# Antibody Fv variants against proteinase inhibitor I13

The target is proteinase inhibitor I13 from Mesangiospermae: MADQCEGKDSWPELLGAQGTVAKETIESENSLVKAEIVLEGTIVPINIRRQCDRVRVWVDTDGIVTRVPTIG

The starting Fv, numbered sequentially along each chain: VH: QVQLVQSGAEVKKPGSSVKVSCKASGGNFSNSQNHWVRQAPGQGLEYLGYIVPRFDYINYNEKFKGRVTITADKSTSTAYMELSSLRSEDTAVYYCARKEFSKREPGPSYWGQGTMVTVSS VL: DVVMTQSPLSLPVTLGQPASISCRSSQSLVDDDGDIQLYWFQQRPGQSPRRLIYKVSNLDSGVPDRFSGSGSGTDFTLKISRVEAEDVGVYYCMQLWYIPFTFGQGTKLEIK

Structure prediction before any mutation:
């Protein structure tokens, strides 16, 4: 059964923000998630099911958000 | 250019812990992927996990989660792997391996010399 | 876990003759960018592993061009066009797409 994730699940407005600011914003706007800052090029676990408690915040070497943060 | 120097061989008793170090020179330690792999005598390679020190991004092989701890010290450019509750089947050479940050060269590209850990009574 | 299966596990070869090592993955190794996350490593006797080939077919710096790699999303081959004495060792394929990263069992290449 696919689970629907509660609360805000995407942050298009954080593209280009500082990763640390994005993490704080995401966790304040949805208290059910933890945001993880991940450097572009990192190989990450592949999950079959959407993880409703996690947002990956992809950043470049300057710490700038490079992808729209979304739950999964 | 990148060199990885590991700590020396260790002999440990069952039930104890071992912490292996891997000191890097050259390259960008903080942004690099620091991998740990082991090889039991006469056996193949087995993956343990990695750390990207910049943001403490860590992933473990689930087989070892709960017994393995991977850490990094950015000030000394040193990665660490600690394995607890040692058993005789943990006897192996433990390698660190490093993928430099680069879109073009994925996967481990530099390997330490290996650290022999022997678990015996 | 993604299972990587190598064949043969033991490969005696006459000097100067070709050698071929097969690797098959239990899952497609094609990443989100369309690259294939399959790697080949060589471990000479008494030494640490060394990367030979990244992403199926790209030779690492300093690797002789007698080594080549090919394959698709699940079936891969490492070839040595003319085996030299320095090629003795164990060859591993490795996938770097699914965690945990996994290796094949290894293929021991020996001169007969």
């Amino acid at each position: 059964m696919a689970d629907q994730c509660e609360g805000k699940d995407s942050w298009p407005e954080l593209l280009g923000a500082q990763g640390t600011v994005a993490k704080e914003t995401i966790e304040s706007e949805n208290s059910l998630v933890k945001a993880e800052i991940v450097l572009e090029g990192t190989i990450v676990p592949i999950n079959i099911r959407r993880q409703c408690d996690r947002v990956r915040v992809w950043v470049d070497t300057d710490g700038i958000v490079t992808r729209v943060p979304t739950i999964g | 250019q990148v060199q990885l120097v590991q700590s020396g061989a260790e002999v440990k008793k069952p039930g104890s812990s071992v912490k292996v170090s891997c000191k890097a020179s050259g390259g960008n330690f903080s942004n690099s992927q620091n991998h740990w792999v082991r090889q039991a005598p006469g056996q193949g390679l087995e993956y343990l996990g990695y750390i990207v020190p910049r943001f403490d991004y860590i992933n473990y092989n689930e087989k070892f989660k709960g017994r393995v701890t991977i850490t990094a010290d950015k000030s000394t450019s040193t990665a660490y792997m600690e394995l607890s509750s040692l058993r005789s089947e943990d006897t192996a050479v433990y390698y660190c391996a490093r993928k430099e940050f680069s879109k073009r060269e994925p996967g481990p590209s530099y390997w330490g010399q290996g650290t022999m850990v022997t678990v015996s009574s | 876990d993604v299972v990587m299966t190598q064949s043969p596990l033991s490969l005696p070869v006459t000097l100067g003759q070709p050698a071929s090592i097969s690797c098959r993955s239990s899952q497609s190794l094609v990443d989100d960018d369309g690259d294939i996350q399959l790697y080949w490593f060589q471990q000479r006797p008494g030494q640490s592993p060394r990367r030979l080939i990244y992403k199926v077919s790209n030779l690492d710096s300093g690797v002789p061009d007698r080594f080549s790699g090919s394959g698709s999303g699940t079936d891969f081959t490492l070839k040595i066009s003319r085996v030299e004495a320095e090629d003795v060792g164990v060859y591993y394929c490795m996938q770097l797409w699914y965690i945990p990263f996994t290796f094949g069992q290894g293929t021991k290449l020996e001169i007969k």

Every structure and binding outcome here is computed rather than measured.

## Trial 1: heavy p.Ile58Ala; light p.Leu96Ile, p.Tyr98Gly

In the starting design, our first reference, light Tyr98 rests on target Ile46, light Leu96 grazes target Ile43, and heavy Ile58 has no lasting target contact.

These mutations presumably make the binder far inferior to the reference. The variant cannot be placed reliably on the target, so contacts cannot explain the loss.

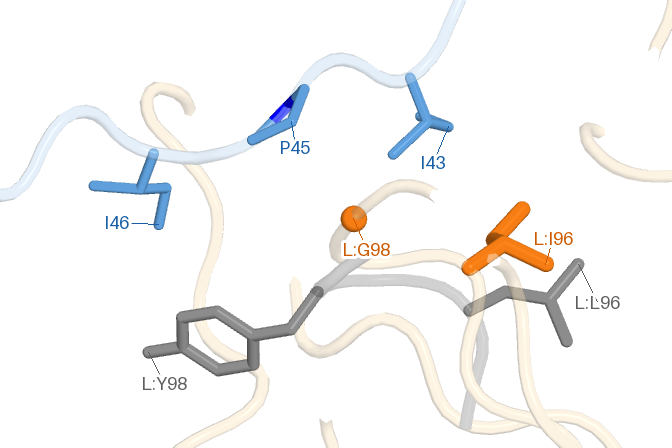
Light p.Tyr98Gly and p.Leu96Ile near target Ile43, Pro45 and Ile46, with old side chains gray, new ones orange and target residues blue. Only one of the repeated predictions is pictured each time, with dashes for its possible hydrogen bonds; the discussion ignores those that don't recur across predictions.

## Trial 2: heavy p.Gln33Tyr, p.Tyr50Leu, p.Tyr57Leu

Heavy Gln33 and Tyr50 hydrogen-bond to the target backbone at Gly41 and Ile43, respectively. Heavy Tyr50 also meets target Thr42, while heavy Tyr57 covers target Val38, Thr42 and Val44.

Predicted binding deteriorates sharply, leaving no trustworthy pose. One possibility is that a rigid ring at heavy 33 cannot approach the backbone as glutamine does.

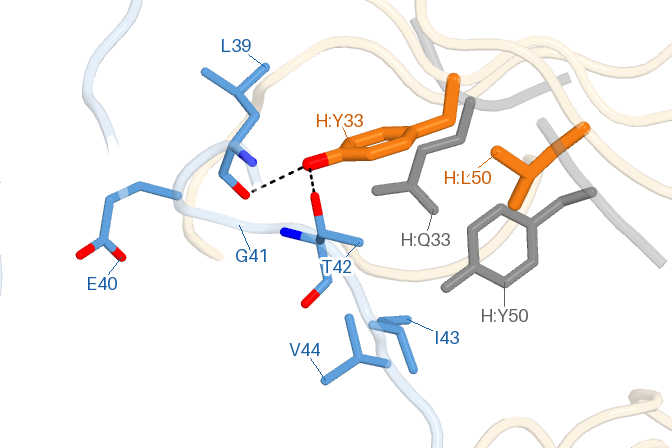
Heavy p.Gln33Tyr and p.Tyr50Leu beside target Leu39 through Val44.

## Trial 3: heavy p.Phe55Leu; light p.Leu96Val, p.Phe101Ile

Heavy Phe55 lies against target strand residues Ile37 and Val59. Light Phe101 presses on target Ile43, which light Leu96 only brushes.

The modelled interaction loses much of its strength against the reference, and its geometry is uncertain. All three replacements are hydrophobic but smaller, so side-chain volume may matter.

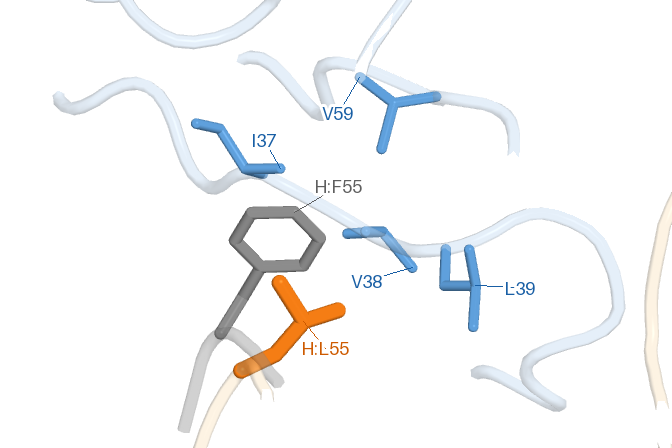
Heavy p.Phe55Leu with target Ile37, Leu39 and Val59.

## Trial 4: heavy p.Asn31Leu, p.Tyr57Ile; light p.Tyr98Phe

Heavy Asn31 touches target Leu39, heavy Tyr57 spans target Val38, Thr42 and Val44, and light Tyr98 meets target Ile46.

Against the reference, this combination likely loses on binding. No dependable pose shows why, but stripping out polar groups apparently does not suffice, even opposite hydrophobic residues.

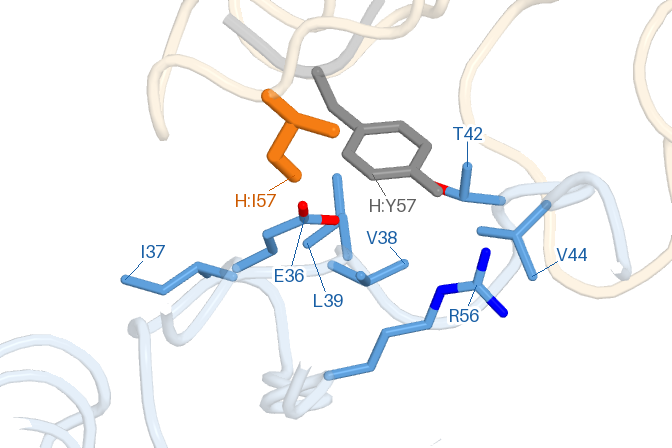
Heavy p.Tyr57Ile near target Val38, Thr42 and Val44.

## Trial 5: heavy p.Gln33Ser; light p.Leu96Ile, p.Ile99Arg

Heavy Gln33 bonds to the backbone of target Gly41, light Leu96 skims target Ile43, and light Ile99 sits on target Val44 and Pro45.

I'd call this set a predicted loser by a wide margin. Its placement is unresolved, though serine may be too short to reach the backbone and arginine too long for its site.

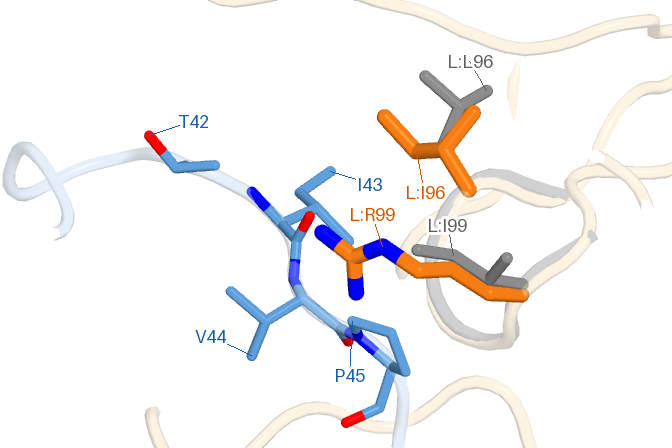
Light p.Ile99Arg and p.Leu96Ile, overlaid on the reference pose, with target Ile43, Val44 and Pro45.

## Trial 6: heavy p.Phe55His, p.Phe101Tyr; light p.Ile99Tyr

Heavy Phe55 contacts target Ile37 and Val59, heavy Phe101 target Leu39 and Thr61, and light Ile99 target Val44 and Pro45.

As modelled, the binder underperforms the reference and finds no convincing orientation. Polar histidine may suit the aliphatic strand patch poorly, although its effect is not isolated.

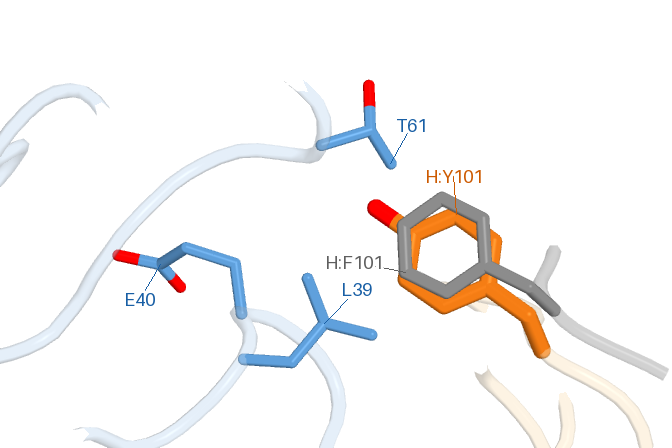
Heavy p.Phe101Tyr beside target Leu39, Glu40 and Thr61.

## Trial 7: heavy p.Asn31Trp, p.Gln33Ser; light p.Ile99Ser

Heavy Asn31 leans on target Leu39, heavy Gln33 bonds to target Gly41, and light Ile99 covers target Val44 and Pro45.

The mutations presumably leave an inferior binder. The new contacts cannot be read, but shortening heavy Gln33 is again a suspect.

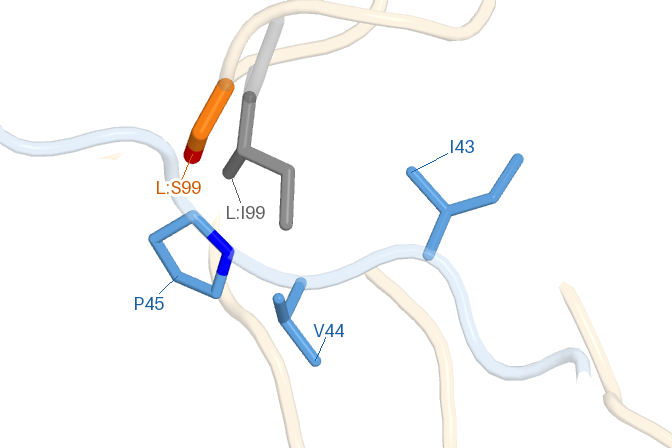
Light p.Ile99Ser, overlaid on the reference pose, with target Ile43, Val44 and Pro45.

## Trial 8: heavy p.Tyr57His; light p.Leu96Phe, p.Ile99Leu

All three original residues border one target loop: heavy Tyr57 at its Thr42 and Val44, light Leu96 marginally at its Ile43, and light Ile99 at its Val44 and Pro45.

Computed binding deteriorates. Phenylalanine at light 96 might crowd the loop, but without a credible pose that is conjecture.

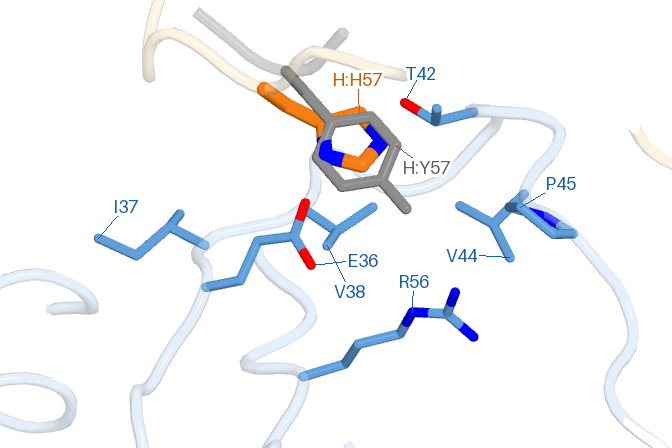
Heavy p.Tyr57His near target Val38, Thr42 and Val44.

## Trial 9: heavy p.Asn31Met, p.Arg54Leu; light p.Trp97Phe

Heavy Asn31 meets target Leu39, heavy Arg54 hydrogen-bonds to the backbone of target Thr61, and light Trp97 lies on target Ile46.

The predicted interaction keeps roughly the strength of the reference, which stays in place. Heavy Met31 reaches target Leu39 and Thr61, heavy Tyr57 picks up target Glu36, and heavy Leu54 disengages. Light Phe97 retains target Ile46 and adds a main-chain hydrogen bond to it. The gains plausibly offset the lost arginine bond.

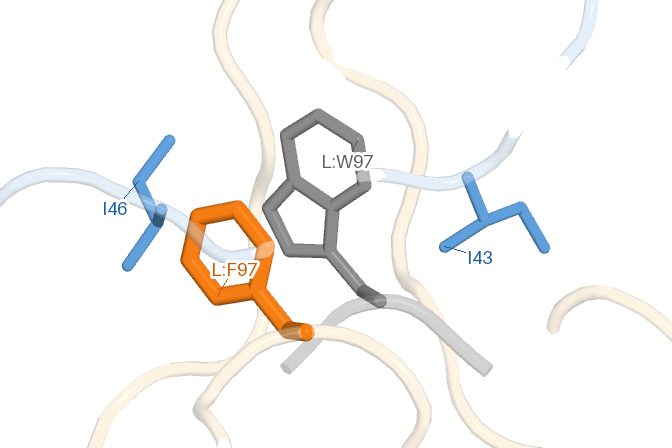
Light p.Trp97Phe with target Ile43 and Ile46.

## Trial 10: heavy p.Phe55Met, p.Phe101Trp; light p.Ile99His

Heavy Phe55 covers target Ile37 and Val59, heavy Phe101 adjoins target Leu39 and Thr61, and light Ile99 touches target Val44 and Pro45.

This variant likely loses to the reference on binding, and it docks ambiguously. Flexible methionine may be a poor substitute for the flat ring at heavy 55, though either other mutation could contribute.

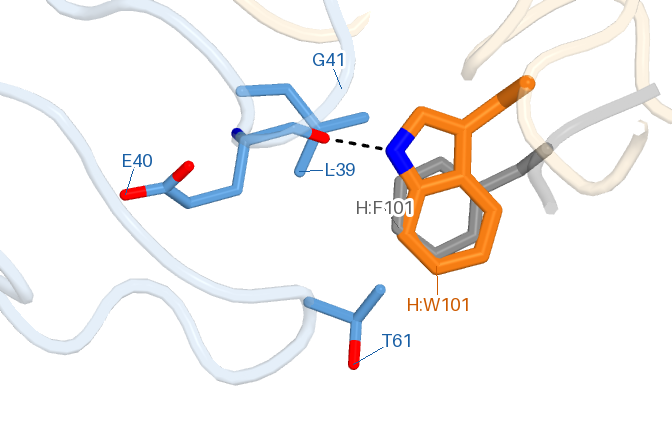
Heavy p.Phe101Trp near target Leu39, Gly41 and Thr61.

## Trial 11: heavy p.Asn59Asp; light p.Tyr98His, p.Ile99Thr

Heavy Asn59 and light Ile99 both contact target Pro45, with light Tyr98 next door on target Ile46.

I'd call these mutations a predicted loser for binding. With no well-defined complex, the cause remains open.

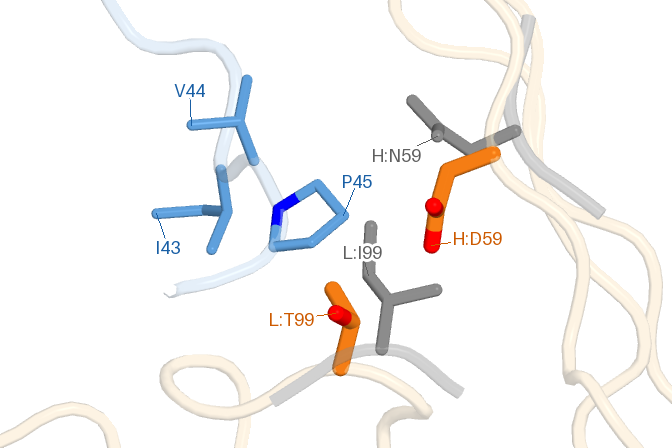
Light p.Ile99Thr and heavy p.Asn59Asp around target Ile43, Val44 and Pro45.

## Trial 12: heavy p.Asn31Val, p.Arg54His; light p.Leu96Ser

Heavy Asn31 touches target Leu39, heavy Arg54 bonds to target Thr61, and light Leu96 just reaches target Ile43.

In the prediction, the binder badly underperforms the reference and has no reliable pose. Heavy 31 and 54 accepted other residues in trial 9, so I tentatively suspect light Leu96, which may support its own loop.

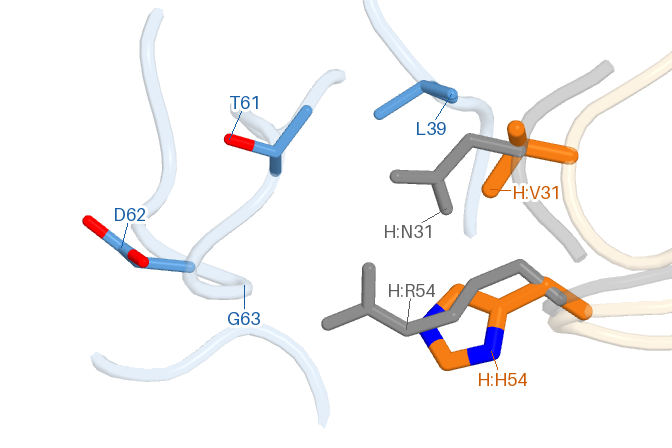
Heavy p.Asn31Val and p.Arg54His with target Leu39 and Thr61 through Gly63.

## Trial 13: heavy p.Tyr50Phe, p.Lys99Tyr; light p.Trp97Thr

Heavy Tyr50 contacts target Thr42 and bonds to the backbone of target Ile43. Heavy Lys99 grazes target Gly41, and light Trp97 rests on target Ile46.

These mutations presumably make the binder far superior, and it becomes the reference.

Heavy Tyr99 hydrogen-bonds to the backbone of target Gly41 and lies against target Ile43. Heavy Gln33 switches its backbone bond from target Gly41 to Ile43, while heavy Phe50 moves onto target Pro45, which heavy Asn59 releases. Light Thr97 keeps target Ile46 and adds a main-chain bond. I suspect the new tyrosine suits this loop by offering a hydroxyl to exposed backbone and a ring to isoleucine, but no variant tests it alone.

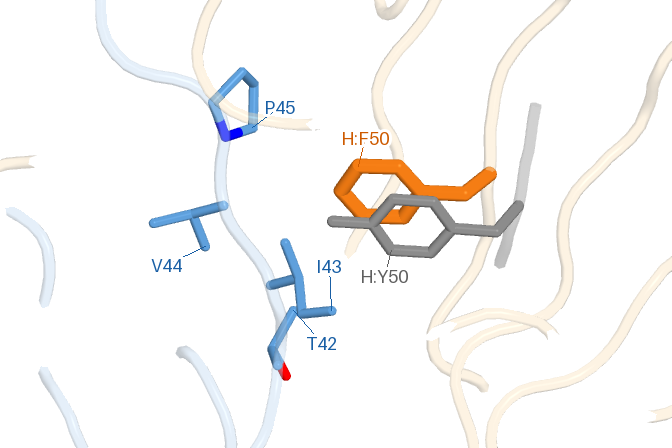
Heavy p.Tyr50Phe beside target Thr42 through Pro45.

## Trial 14: heavy p.Phe50Tyr; light p.Tyr98Gly

In the new reference, heavy Phe50 meets target Pro45, and light Tyr98 covers target Ile46 and Ile48.

Predicted binding improves, and both mutations carry forward. Heavy Tyr50 only skims target Thr42 through Pro45, and light Gly98 hardly reaches target Pro45, so their own contacts explain little. Elsewhere, light Asp33 gains a salt bridge to target Arg67, and light Phe101 settles on target Ile43. Removing the ring at light 98 may let that chain reseat.

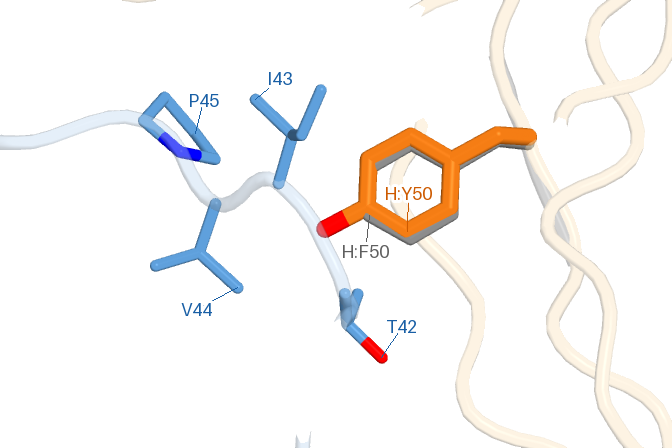
Heavy p.Phe50Tyr beside target Thr42 through Pro45.

## Trial 15: heavy p.Tyr57Thr; light p.Thr97Tyr, p.Ile99Asp

Heavy Tyr57 now spans target Glu36, Val38, Thr42 and Val44 and hydrogen-bonds to target Arg56. Light Thr97 holds target Ile46, and light Ile99 touches target Pro45.

The modelled interaction gains strength, making this variant the reference. Heavy Thr57 contacts target Glu36 and bonds to the backbone of target Ile37, suggesting that a short hydroxyl side chain suits this strand. Light Tyr97 and Asp99 preserve their predecessors' contacts, and heavy Tyr50 and Asn59 close in on target Pro45. Together these changes seem to outweigh losing the salt bridge and heavy Tyr99's hydrogen bond.

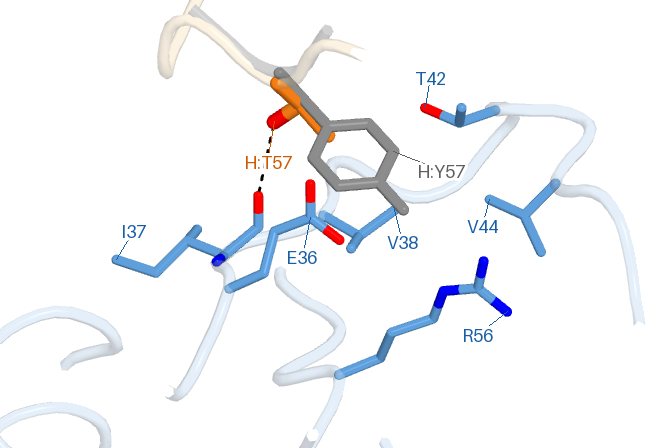
Heavy p.Tyr57Thr with target Glu36, Ile37, Val38 and Arg56.

## Trial 16: heavy p.Tyr50Phe, p.Phe101His

Heavy Tyr50 sits on target Thr42 and Pro45, and heavy Phe101 on target Leu39, Gly41 and Thr42.

Against the reference, the pair likely ties on binding and is not kept. Heavy Phe50 retains target Thr42, but heavy His101 makes no persistent contact. Heavy Arg54 and Phe55 also leave target Leu39, and heavy Tyr99 leaves target Ile43. The contacts do not explain why this costs so little.

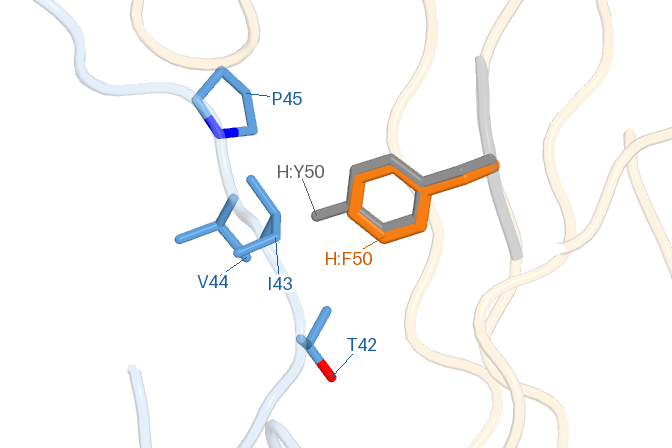
Heavy p.Tyr50Phe near target Thr42 through Pro45.

## Trial 17: heavy p.Gln33Trp; light p.Gln27Phe, p.Asp99Tyr

Heavy Gln33 fits against target Thr42 and Ile43, bonding to the latter's backbone. Light Gln27 touches target Ile48, and light Asp99 target Pro45.

I'd call this a large predicted loss for binding, and the reference stands. No secure pose emerges, but tryptophan could plausibly both crowd the target loop and forfeit glutamine's bond.

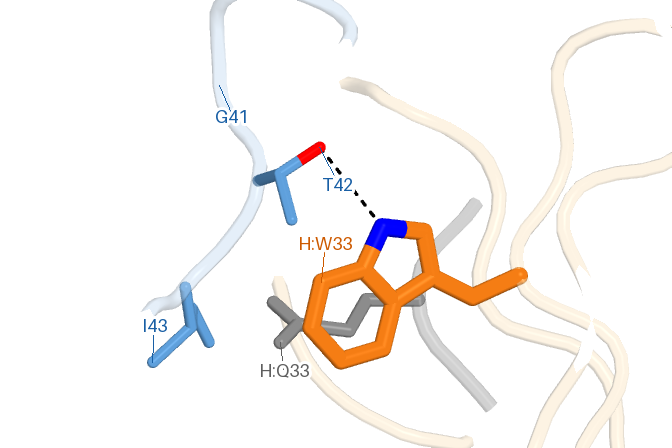
Heavy p.Gln33Trp with target Gly41, Thr42 and Ile43.

## The final design and what the target favors

The trial 15 variant is best overall and is predicted to bind far better than the start. It carries heavy p.Tyr57Thr and p.Lys99Tyr with light p.Trp97Tyr, p.Tyr98Gly and p.Ile99Asp.

Its sequence: VH: QVQLVQSGAEVKKPGSSVKVSCKASGGNFSNSQNHWVRQAPGQGLEYLGYIVPRFDTINYNEKFKGRVTITADKSTSTAYMELSSLRSEDTAVYYCARYEFSKREPGPSYWGQGTMVTVSS VL: DVVMTQSPLSLPVTLGQPASISCRSSQSLVDDDGDIQLYWFQQRPGQSPRRLIYKVSNLDSGVPDRFSGSGSGTDFTLKISRVEAEDVGVYYCMQLYGDPFTFGQGTKLEIK

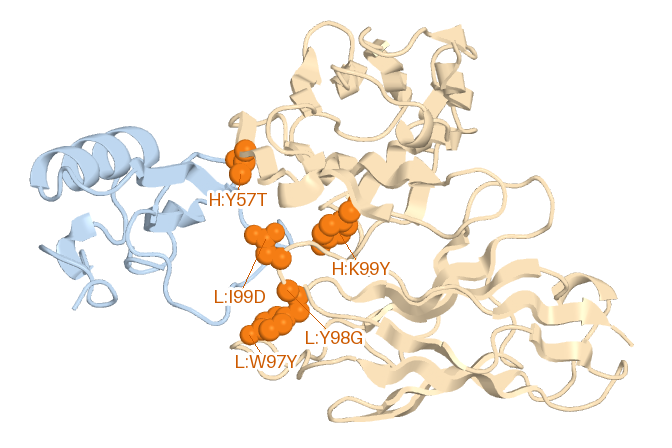
The final complex, with the target pale blue, the binder pale orange and side chains that differ from the start as orange spheres.

The predictions favor a binder that covers the target's hydrophobic side chains from Ile37 to Ile46 while hydrogen-bonding to the backbone between them. On the strands, that means phenylalanine at heavy 55 and, in the best combination, threonine at heavy 57. Along the loop, it means glutamine at heavy 33, tyrosine at heavy 99, leucine at light 96, and aromatic rings at heavy 50 and light 101. Light 97 bonds to target Ile46 through its main chain and accepts several side chains.

The predictions discourage replacing heavy Gln33, heavy Phe55 or light Leu96: every variant that did so fared worse, though always alongside other mutations. Added bulk or hydrophobicity is no dependable gain. Heavy 57 and light 98 and 99 changed in both losing and winning variants, so their side chains are best judged together with their neighbors.